User: The target is the N-terminal domain of a protein annotated as a release factor glutamine methyltransferase, from a Verrucomicrobiota bacterium. The site is a mostly helical surface, and the binder is a nanobody, numbered sequentially rather than by an antibody scheme.

Target: MTMTVLEVLQATTAYFNKRNIENPRLNAEHLLAHVLDQRRIELYLEFERKLSETELAPLRDLVKRRGGSAAGNGRTRRVLEI

Starting nanobody: EVQLVESGGGLVRAGGSLRLSCAASLRSPDITIIYWGWFRQDPGKEREFVAAILTDSGSTSYPDSVKGRFTISKDNARNAVYLQMNNLKPEDTAVYYCAVITTARRSLRLGPYWGQGTQVTVSS

How do they meet?

Model: Every structure and binding effect here is inferred by computation, not observed. The nanobody's CDR1 and CDR2 cover target Ile41, Tyr44 and Leu45, while CDR3 reaches target Leu6, Leu9, Gln10, Thr13, Asn17, Arg25 and Phe47. Framework Arg47 forms a salt bridge with target Glu48. Each trial mutates the nanobody and is compared with the reference, the best design so far.

User: What happens with p.Thr103Met and p.Leu110Ile in CDR3?

Model: Computed binding goes up sharply, and this becomes the reference. Thr103 only grazes target Arg25, whereas the longer methionine packs against it. Ile110 gives up leucine's contacts with target Leu9 and Tyr44 but adds a backbone hydrogen bond to Gln10. The pose also shifts, so neither mutation can take sole credit.

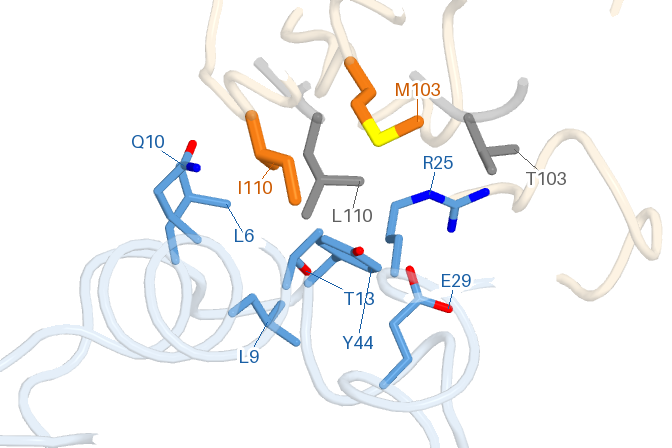
p.Thr103Met and p.Leu110Ile near target Leu6, Gln10 and Arg25, with old side chains gray, new ones orange and target residues blue. Each close-up shows one of several predicted models, with close polar atoms joined by dashes; some don't hold up in repeat predictions, and the text doesn't count them.

User: And p.Leu108Gly with p.Ile110Leu?

Model: The result is a poorer predicted binder. Glycine keeps the backbone hydrogen bond to target Gln10 but has no side chain to cover Thr13 and Asn17, a plausible cost. Leu110 trades target Arg25 for Leu9.

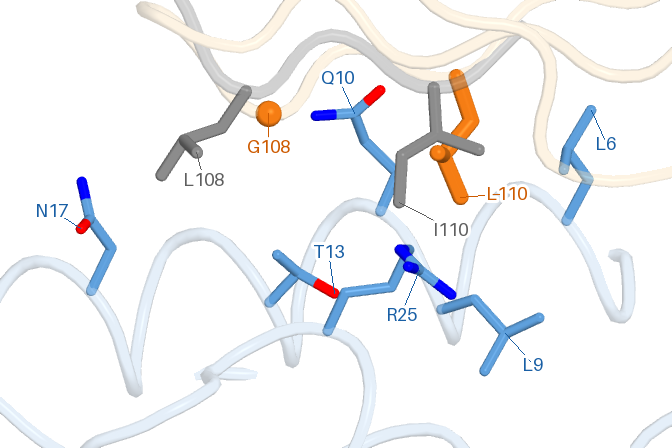
p.Leu108Gly and p.Ile110Leu beside target Leu9, Thr13 and Asn17.

User: What about p.Tyr35Phe in CDR1 with p.Ser59Ile in CDR2?

Model: By the model, this variant is less likely to bind. Without tyrosine's hydroxyl, Phe35 loses a hydrogen bond to the backbone of target Tyr44, though it gains packing on Leu45. Ile59 cannot make serine's hydrogen bond to target Arg39 and scarcely reaches Ile41.

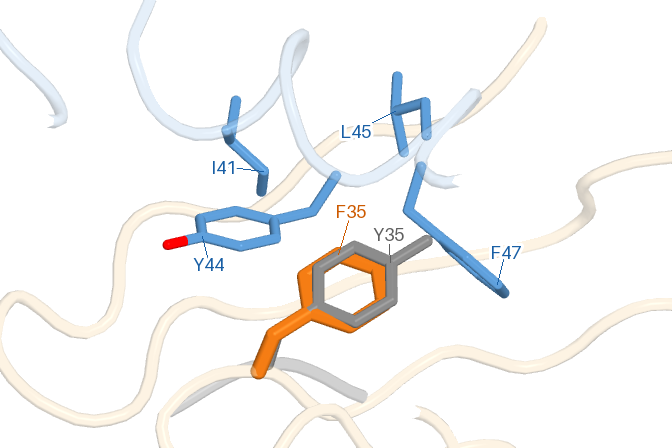
p.Tyr35Phe beside target Tyr44 and Leu45.

User: Suppose p.Tyr35Phe comes with p.Thr32Ile, also in CDR1?

Model: Computed binding goes up, and both mutations enter the reference. Phe35 exchanges the hydrogen bond for packing across target Ile41, Tyr44 and Leu45, a patch suited to a nonpolar ring. Position 32 has no lasting contact either way. The contrast suggests that Ile59 hurts the previous variant, although Ile32 could be helping indirectly here.

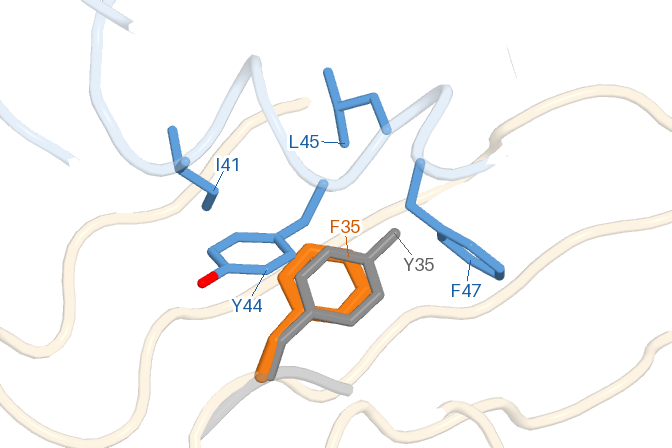
p.Tyr35Phe among target Ile41, Tyr44 and Leu45.

User: How does p.Phe35Tyr fare with p.Leu54Thr in CDR2?

Model: It is a far poorer predicted binder, with no reliable pose. In the reference, Phe35 and Leu54 both cover target Ile41 and Tyr44. Earlier designs accommodate Tyr35, so suspicion falls on the smaller, more polar Thr54.

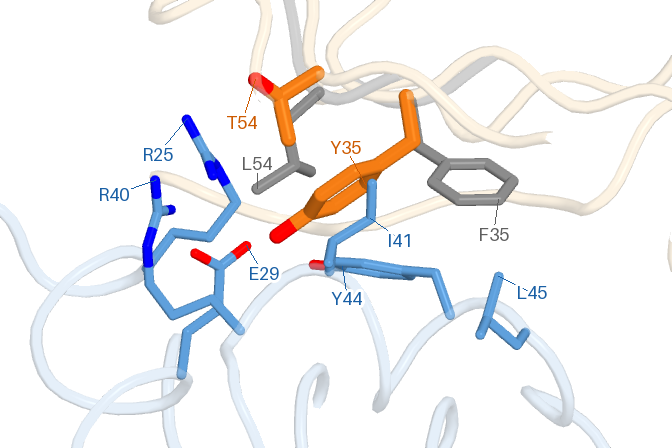
p.Phe35Tyr and p.Leu54Thr overlaid on the reference pose, near target Arg40, Ile41 and Tyr44.

User: What do p.Ile110Leu and p.Gly111Asp do?

Model: They give a better predicted binder, which becomes the reference. Leu110 leaves target Arg25 for the hydrophobic Leu6 and Leu9, keeping its backbone bond to Gln10. Binder Leu108 loses its own bond to Gln10 but picks up target Pro24. Gly111 brushes target Leu6 and Asp111 has no steady partner, so the contacts do not explain any contribution from the aspartate.

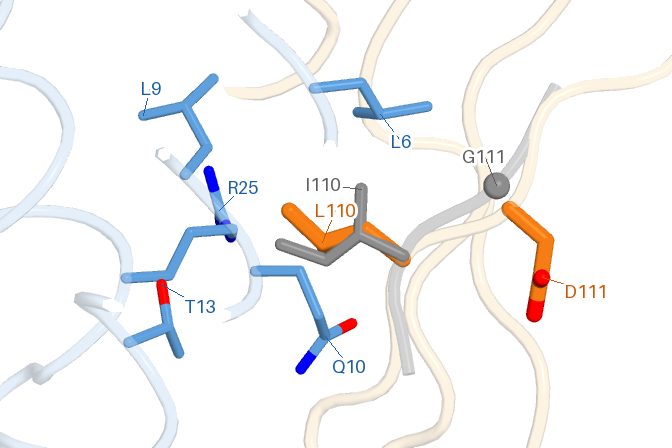
p.Ile110Leu and p.Gly111Asp near target Leu6, Leu9 and Gln10.

User: Do larger rings help, as in p.Ile34Trp and p.Leu110Tyr?

Model: Computed binding goes down. Trp34 in CDR1 hydrogen-bonds to target Glu29 and Tyr44 but loses isoleucine's packing on Arg25. Tyr110 retains leucine's contacts, while binder Ser59 loses its bond to target Arg39. The extra bulk may disturb the fit despite the new bonds.

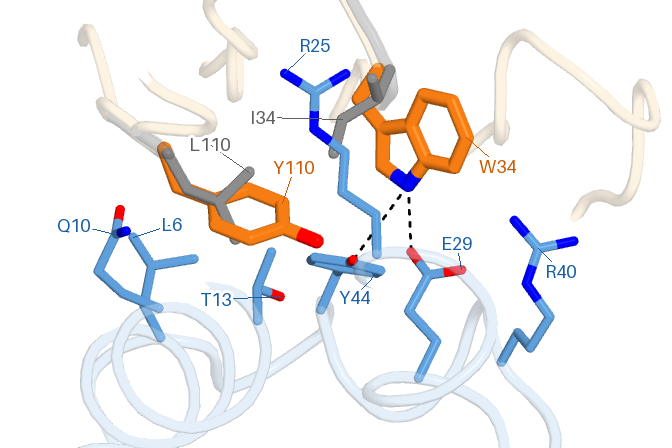
p.Ile34Trp and p.Leu110Tyr near target Leu6, Arg25, Glu29 and Tyr44.

User: And p.Thr60Phe in CDR2 with p.Ile101Val in CDR3?

Model: Computed binding is essentially unchanged, so the reference stays. Position 60 bonds to target Arg39 through its backbone, which phenylalanine can also do. The shorter Val101 loses target Leu6 but holds Tyr44 and Phe47. A new hydrogen bond from binder Trp114 to target Glu48 may offset weaker CDR2 contacts.

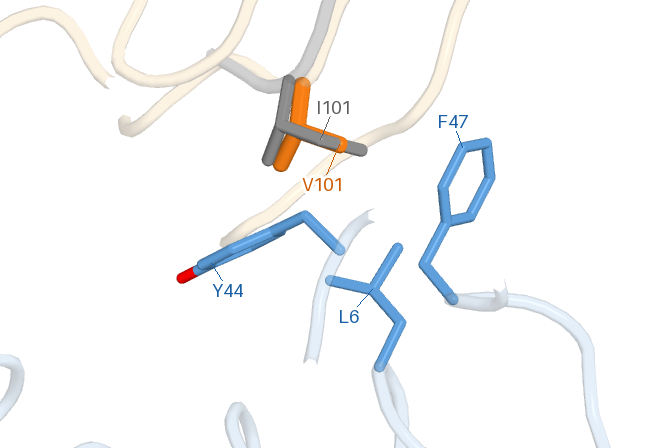
p.Ile101Val beside target Leu6, Tyr44 and Phe47.

User: What comes of p.Asp56Leu in CDR2 with p.Leu110Thr?

Model: The nanobody is much less likely to bind, by the model, and adopts a different pose. Asp56's salt bridge to target Arg40 disappears, as does Leu110's hold on target Leu6, Leu9 and Gln10. Neither replacement finds a steady partner, and either loss could be responsible.

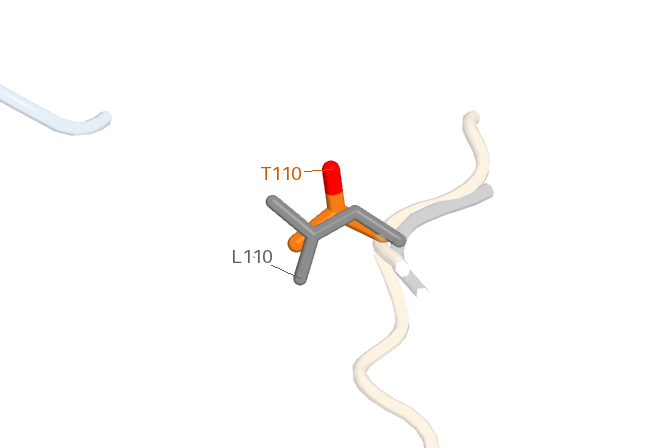
p.Leu110Thr with the two binders superimposed and no target residue near enough to draw.

User: What if p.Leu110Thr is paired with p.Phe35Lys?

Model: Computed binding drops steeply, and no dependable pose emerges. Lysine would bring a charge to the nonpolar patch around target Ile41 and Leu45, while threonine offers target Leu6 and Leu9 less hydrophobic surface. Both are plausible liabilities.

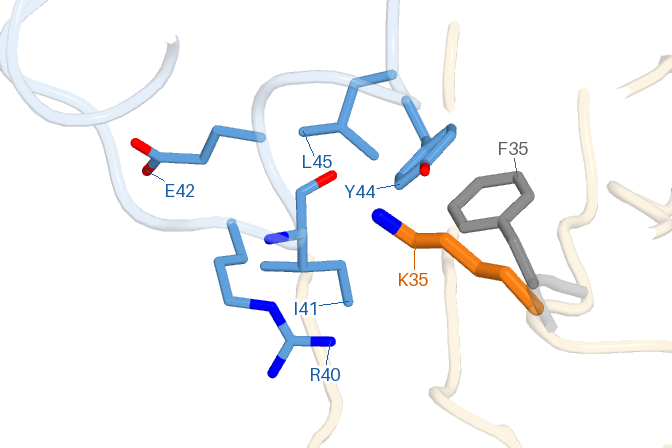
p.Phe35Lys overlaid on the reference pose, near target Ile41, Tyr44 and Leu45.

User: How about p.Arg109Leu and p.Leu110Phe?

Model: This is a poorer predicted binder, in another pose. Arg109 only skims target Gln10, whereas Leu109 packs on Leu26. Phe110 abandons target Leu6 and Leu9 for Glu29, Arg40, Ile41 and Tyr44. Added hydrophobicity apparently does not preserve the loop's placement.

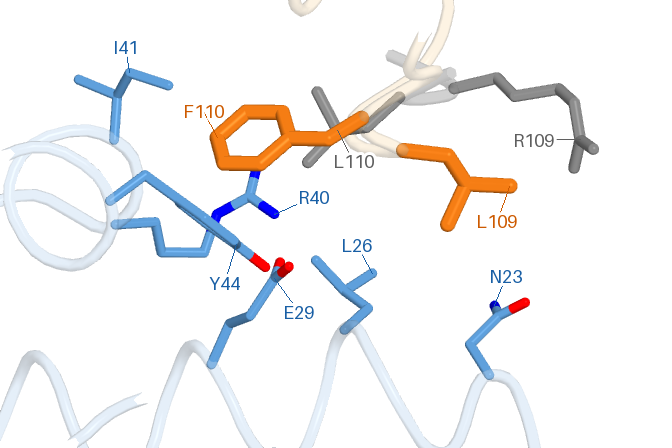
p.Arg109Leu and p.Leu110Phe with the binders superimposed, near target Leu26, Ile41 and Tyr44.

User: And charges at those positions, p.Arg109Glu and p.Leu110Arg?

Model: By the model, binding becomes far less likely, and the pose is unresolved. Position 109 has little contact to lose, so the likelier problem is arginine facing target Leu6 and Leu9, though the charge reversal may contribute.

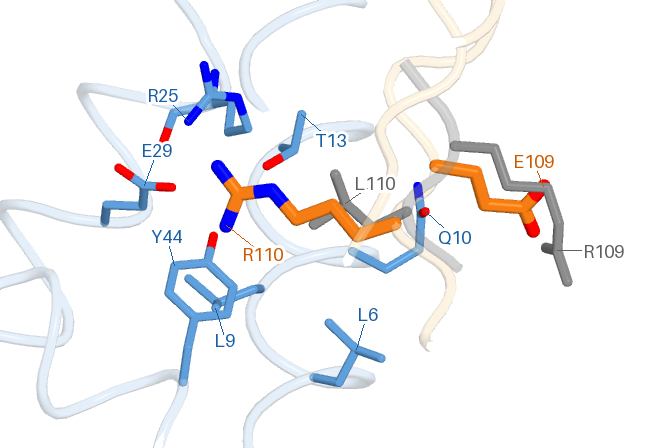
p.Arg109Glu and p.Leu110Arg overlaid on the reference pose, near target Leu6, Leu9 and Gln10.

User: What is the effect of p.Leu54Gln with p.Leu110Asp?

Model: Computed binding goes down a long way. In a different pose, Gln54 hydrogen-bonds to the backbone of target Tyr44 and Leu45, and Asp110 forms a salt bridge with Arg39. These polar contacts seem poor substitutes for the leucines' packing around target Ile41 and Leu6.

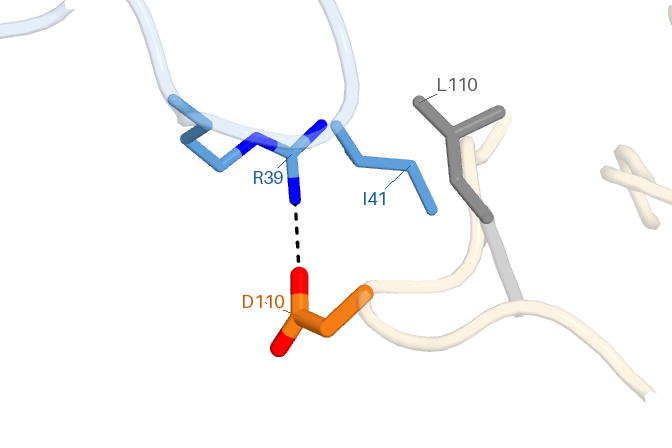
p.Leu110Asp with the binders superimposed, near target Arg39 and Ile41.

User: What about p.Leu54Tyr and p.Ser59Glu?

Model: The variant is about as likely to bind as the reference, by the model, and is not kept. Tyr54 preserves packing on target Arg40, Ile41 and Tyr44 and adds hydrogen bonds to Arg25, Glu29 and Arg40. Glu59 turns the hydrogen bond with target Arg39 into a salt bridge. However, binder Ala52, Thr60 and Ser61 lose contacts, and binder Asp56 nears target Glu29, a like charge, so gains and losses may cancel.

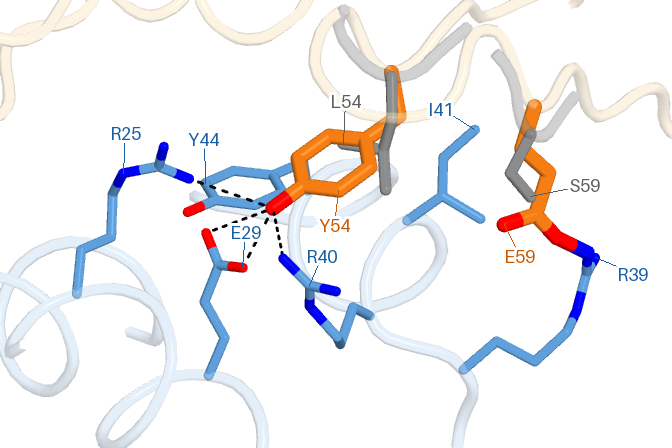
p.Leu54Tyr and p.Ser59Glu near target Glu29, Arg39, Arg40 and Tyr44.

User: And p.Ile53Val with p.Leu54Phe?

Model: That pair makes a poorer predicted binder. Position 53 hardly reaches target Ile41 with either side chain, and Phe54 covers the same residues as leucine. Binder Asp56, though, loses its salt bridge to target Arg40. The ring may displace it without offering tyrosine's compensating hydrogen bonds.

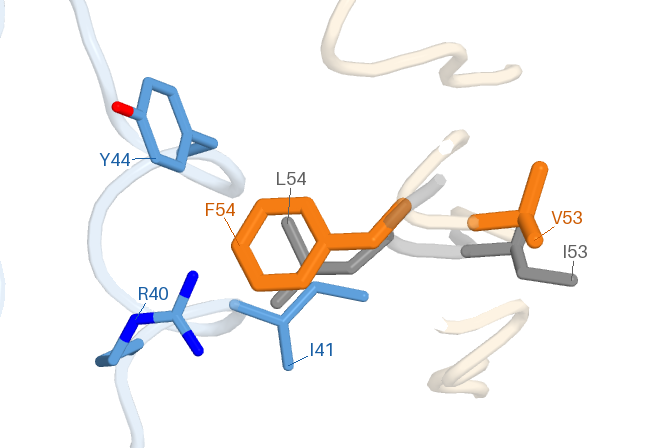
p.Ile53Val and p.Leu54Phe beside target Arg40, Ile41 and Tyr44.

User: How do p.Ser61Asp in CDR2 and p.Leu108Phe do?

Model: Computed binding holds level, and the reference stands. Like leucine, Phe108 covers target Thr13, Asn17 and Pro24. Asp61 gains a salt bridge to target Arg39 but sits near the negative Glu42, and binder Ser59 and Thr60 lose their bonds to that arginine. It looks like an even exchange.

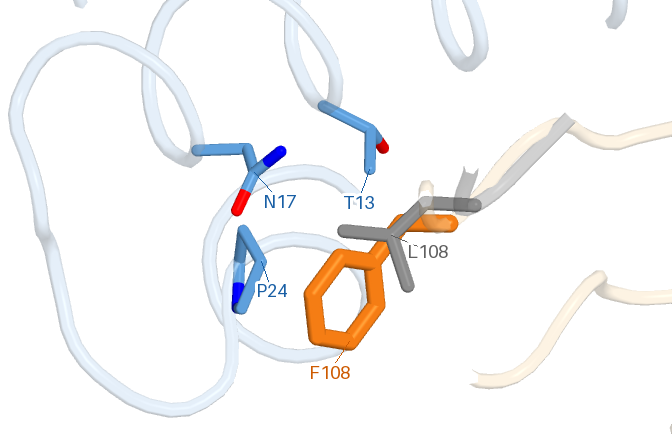
p.Leu108Phe against target Thr13, Asn17 and Pro24.

User: What follows from p.Leu54Val with p.Pro112Leu in CDR3?

Model: A much poorer predicted binder. The shorter Val54 keeps target Ile41 but loses Arg40 and Tyr44. Leu112 keeps target Phe47 but swaps Leu6 for Glu48, and removing proline may loosen the loop. Hydrophobic character alone seems insufficient without the reach and shape.

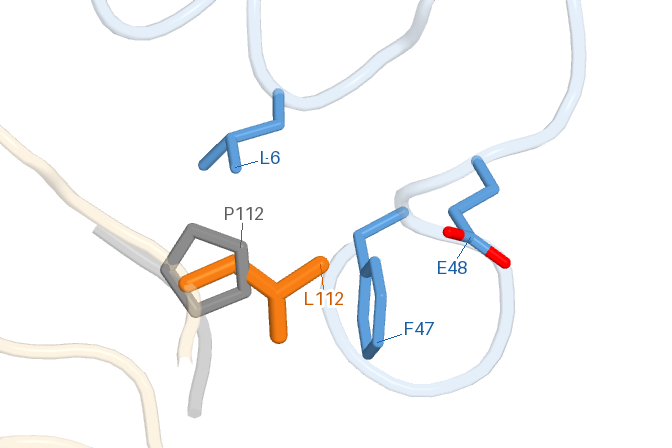
p.Pro112Leu near target Leu6, Phe47 and Glu48.

User: And p.Phe35Leu with p.Leu110Ile?

Model: Computed binding goes down. Leu35 retains only target Tyr44, losing Ile41 and Leu45, and Ile110 trades target Leu9 for Arg25. Binder Arg47 also loses its salt bridge to target Glu48. Earlier references accommodate Ile110, so the missing ring is a plausible cost, though it is not isolated.

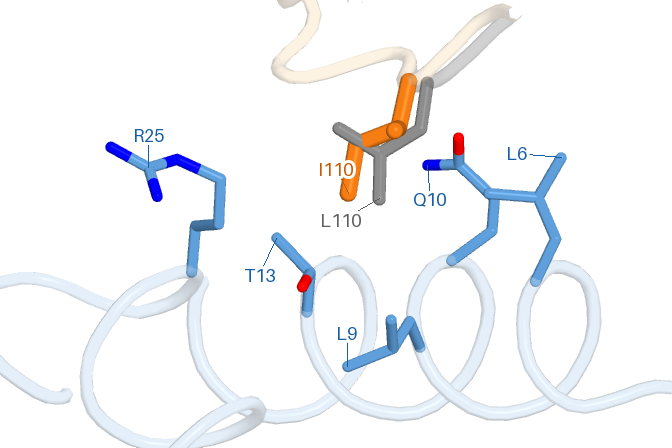
p.Leu110Ile near target Leu6, Leu9 and Arg25.

User: What happens with p.Phe35Arg and p.Leu108Lys?

Model: The model makes this variant far less likely to bind and settles on no pose. Positive charges replace the nonpolar groups covering target Ile41, Tyr44 and Leu45 on one side and Thr13, Asn17 and Pro24 on the other. Burying them is probably costly.

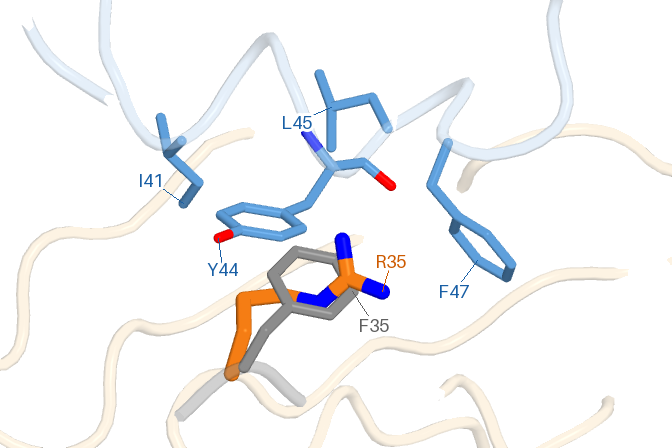
p.Phe35Arg overlaid on the reference pose, near target Ile41, Tyr44 and Leu45.

User: Which design is best overall?

Model: The reference formed by p.Ile110Leu and p.Gly111Asp, a far better predicted binder than the start, with a confidently modelled interface. It carries p.Thr32Ile, p.Tyr35Phe, p.Thr103Met and p.Gly111Asp, with position 110 back at its original leucine.

Final nanobody: EVQLVESGGGLVRAGGSLRLSCAASLRSPDIIIIFWGWFRQDPGKEREFVAAILTDSGSTSYPDSVKGRFTISKDNARNAVYLQMNNLKPEDTAVYYCAVITMARRSLRLDPYWGQGTQVTVSS

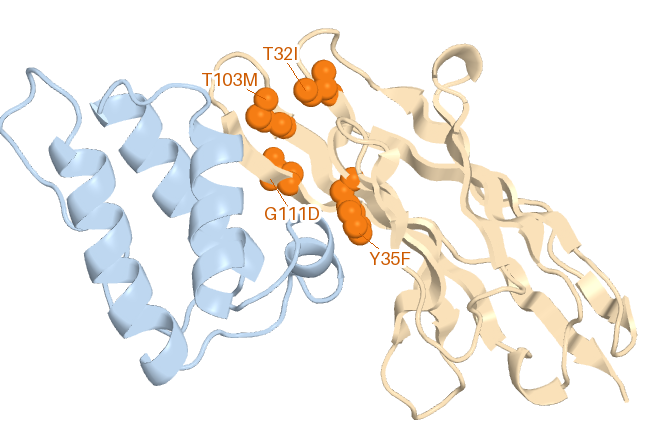
The whole final complex, with the target pale blue, the binder pale orange and side chains that differ from the start as orange spheres.

User: What does this target want from a binder?

Model: The predictions favor shape-matched packing on two patches, though paired mutations leave individual contributions uncertain. Over target Ile41, Tyr44 and Leu45, they favor an aromatic ring at binder position 35, preferably phenylalanine, supported by Ile34 and Leu54. Tyr54 is tolerated alongside Glu59. Around target Leu6, Leu9 and Phe47, they favor Leu110 and Pro112, with isoleucine or valine at 101. Binder Met103 covers target Arg25, and leucine or phenylalanine at 108 suits target Thr13, Asn17 and Pro24.

At the rim, the predictions favor keeping polar partners: binder Asp56 for target Arg40, a hydrogen-bonding or acidic residue at 59 for target Arg39, and binder Arg47 for target Glu48. They disfavor designs with charges at binder positions 35, 108 or 110, shorter side chains at those positions or at 54, glutamine or phenylalanine at 54, or bulky rings at 34 and 110. Extra hydrogen bonds and salt bridges bring no predicted gain here when they come at the expense of existing contacts.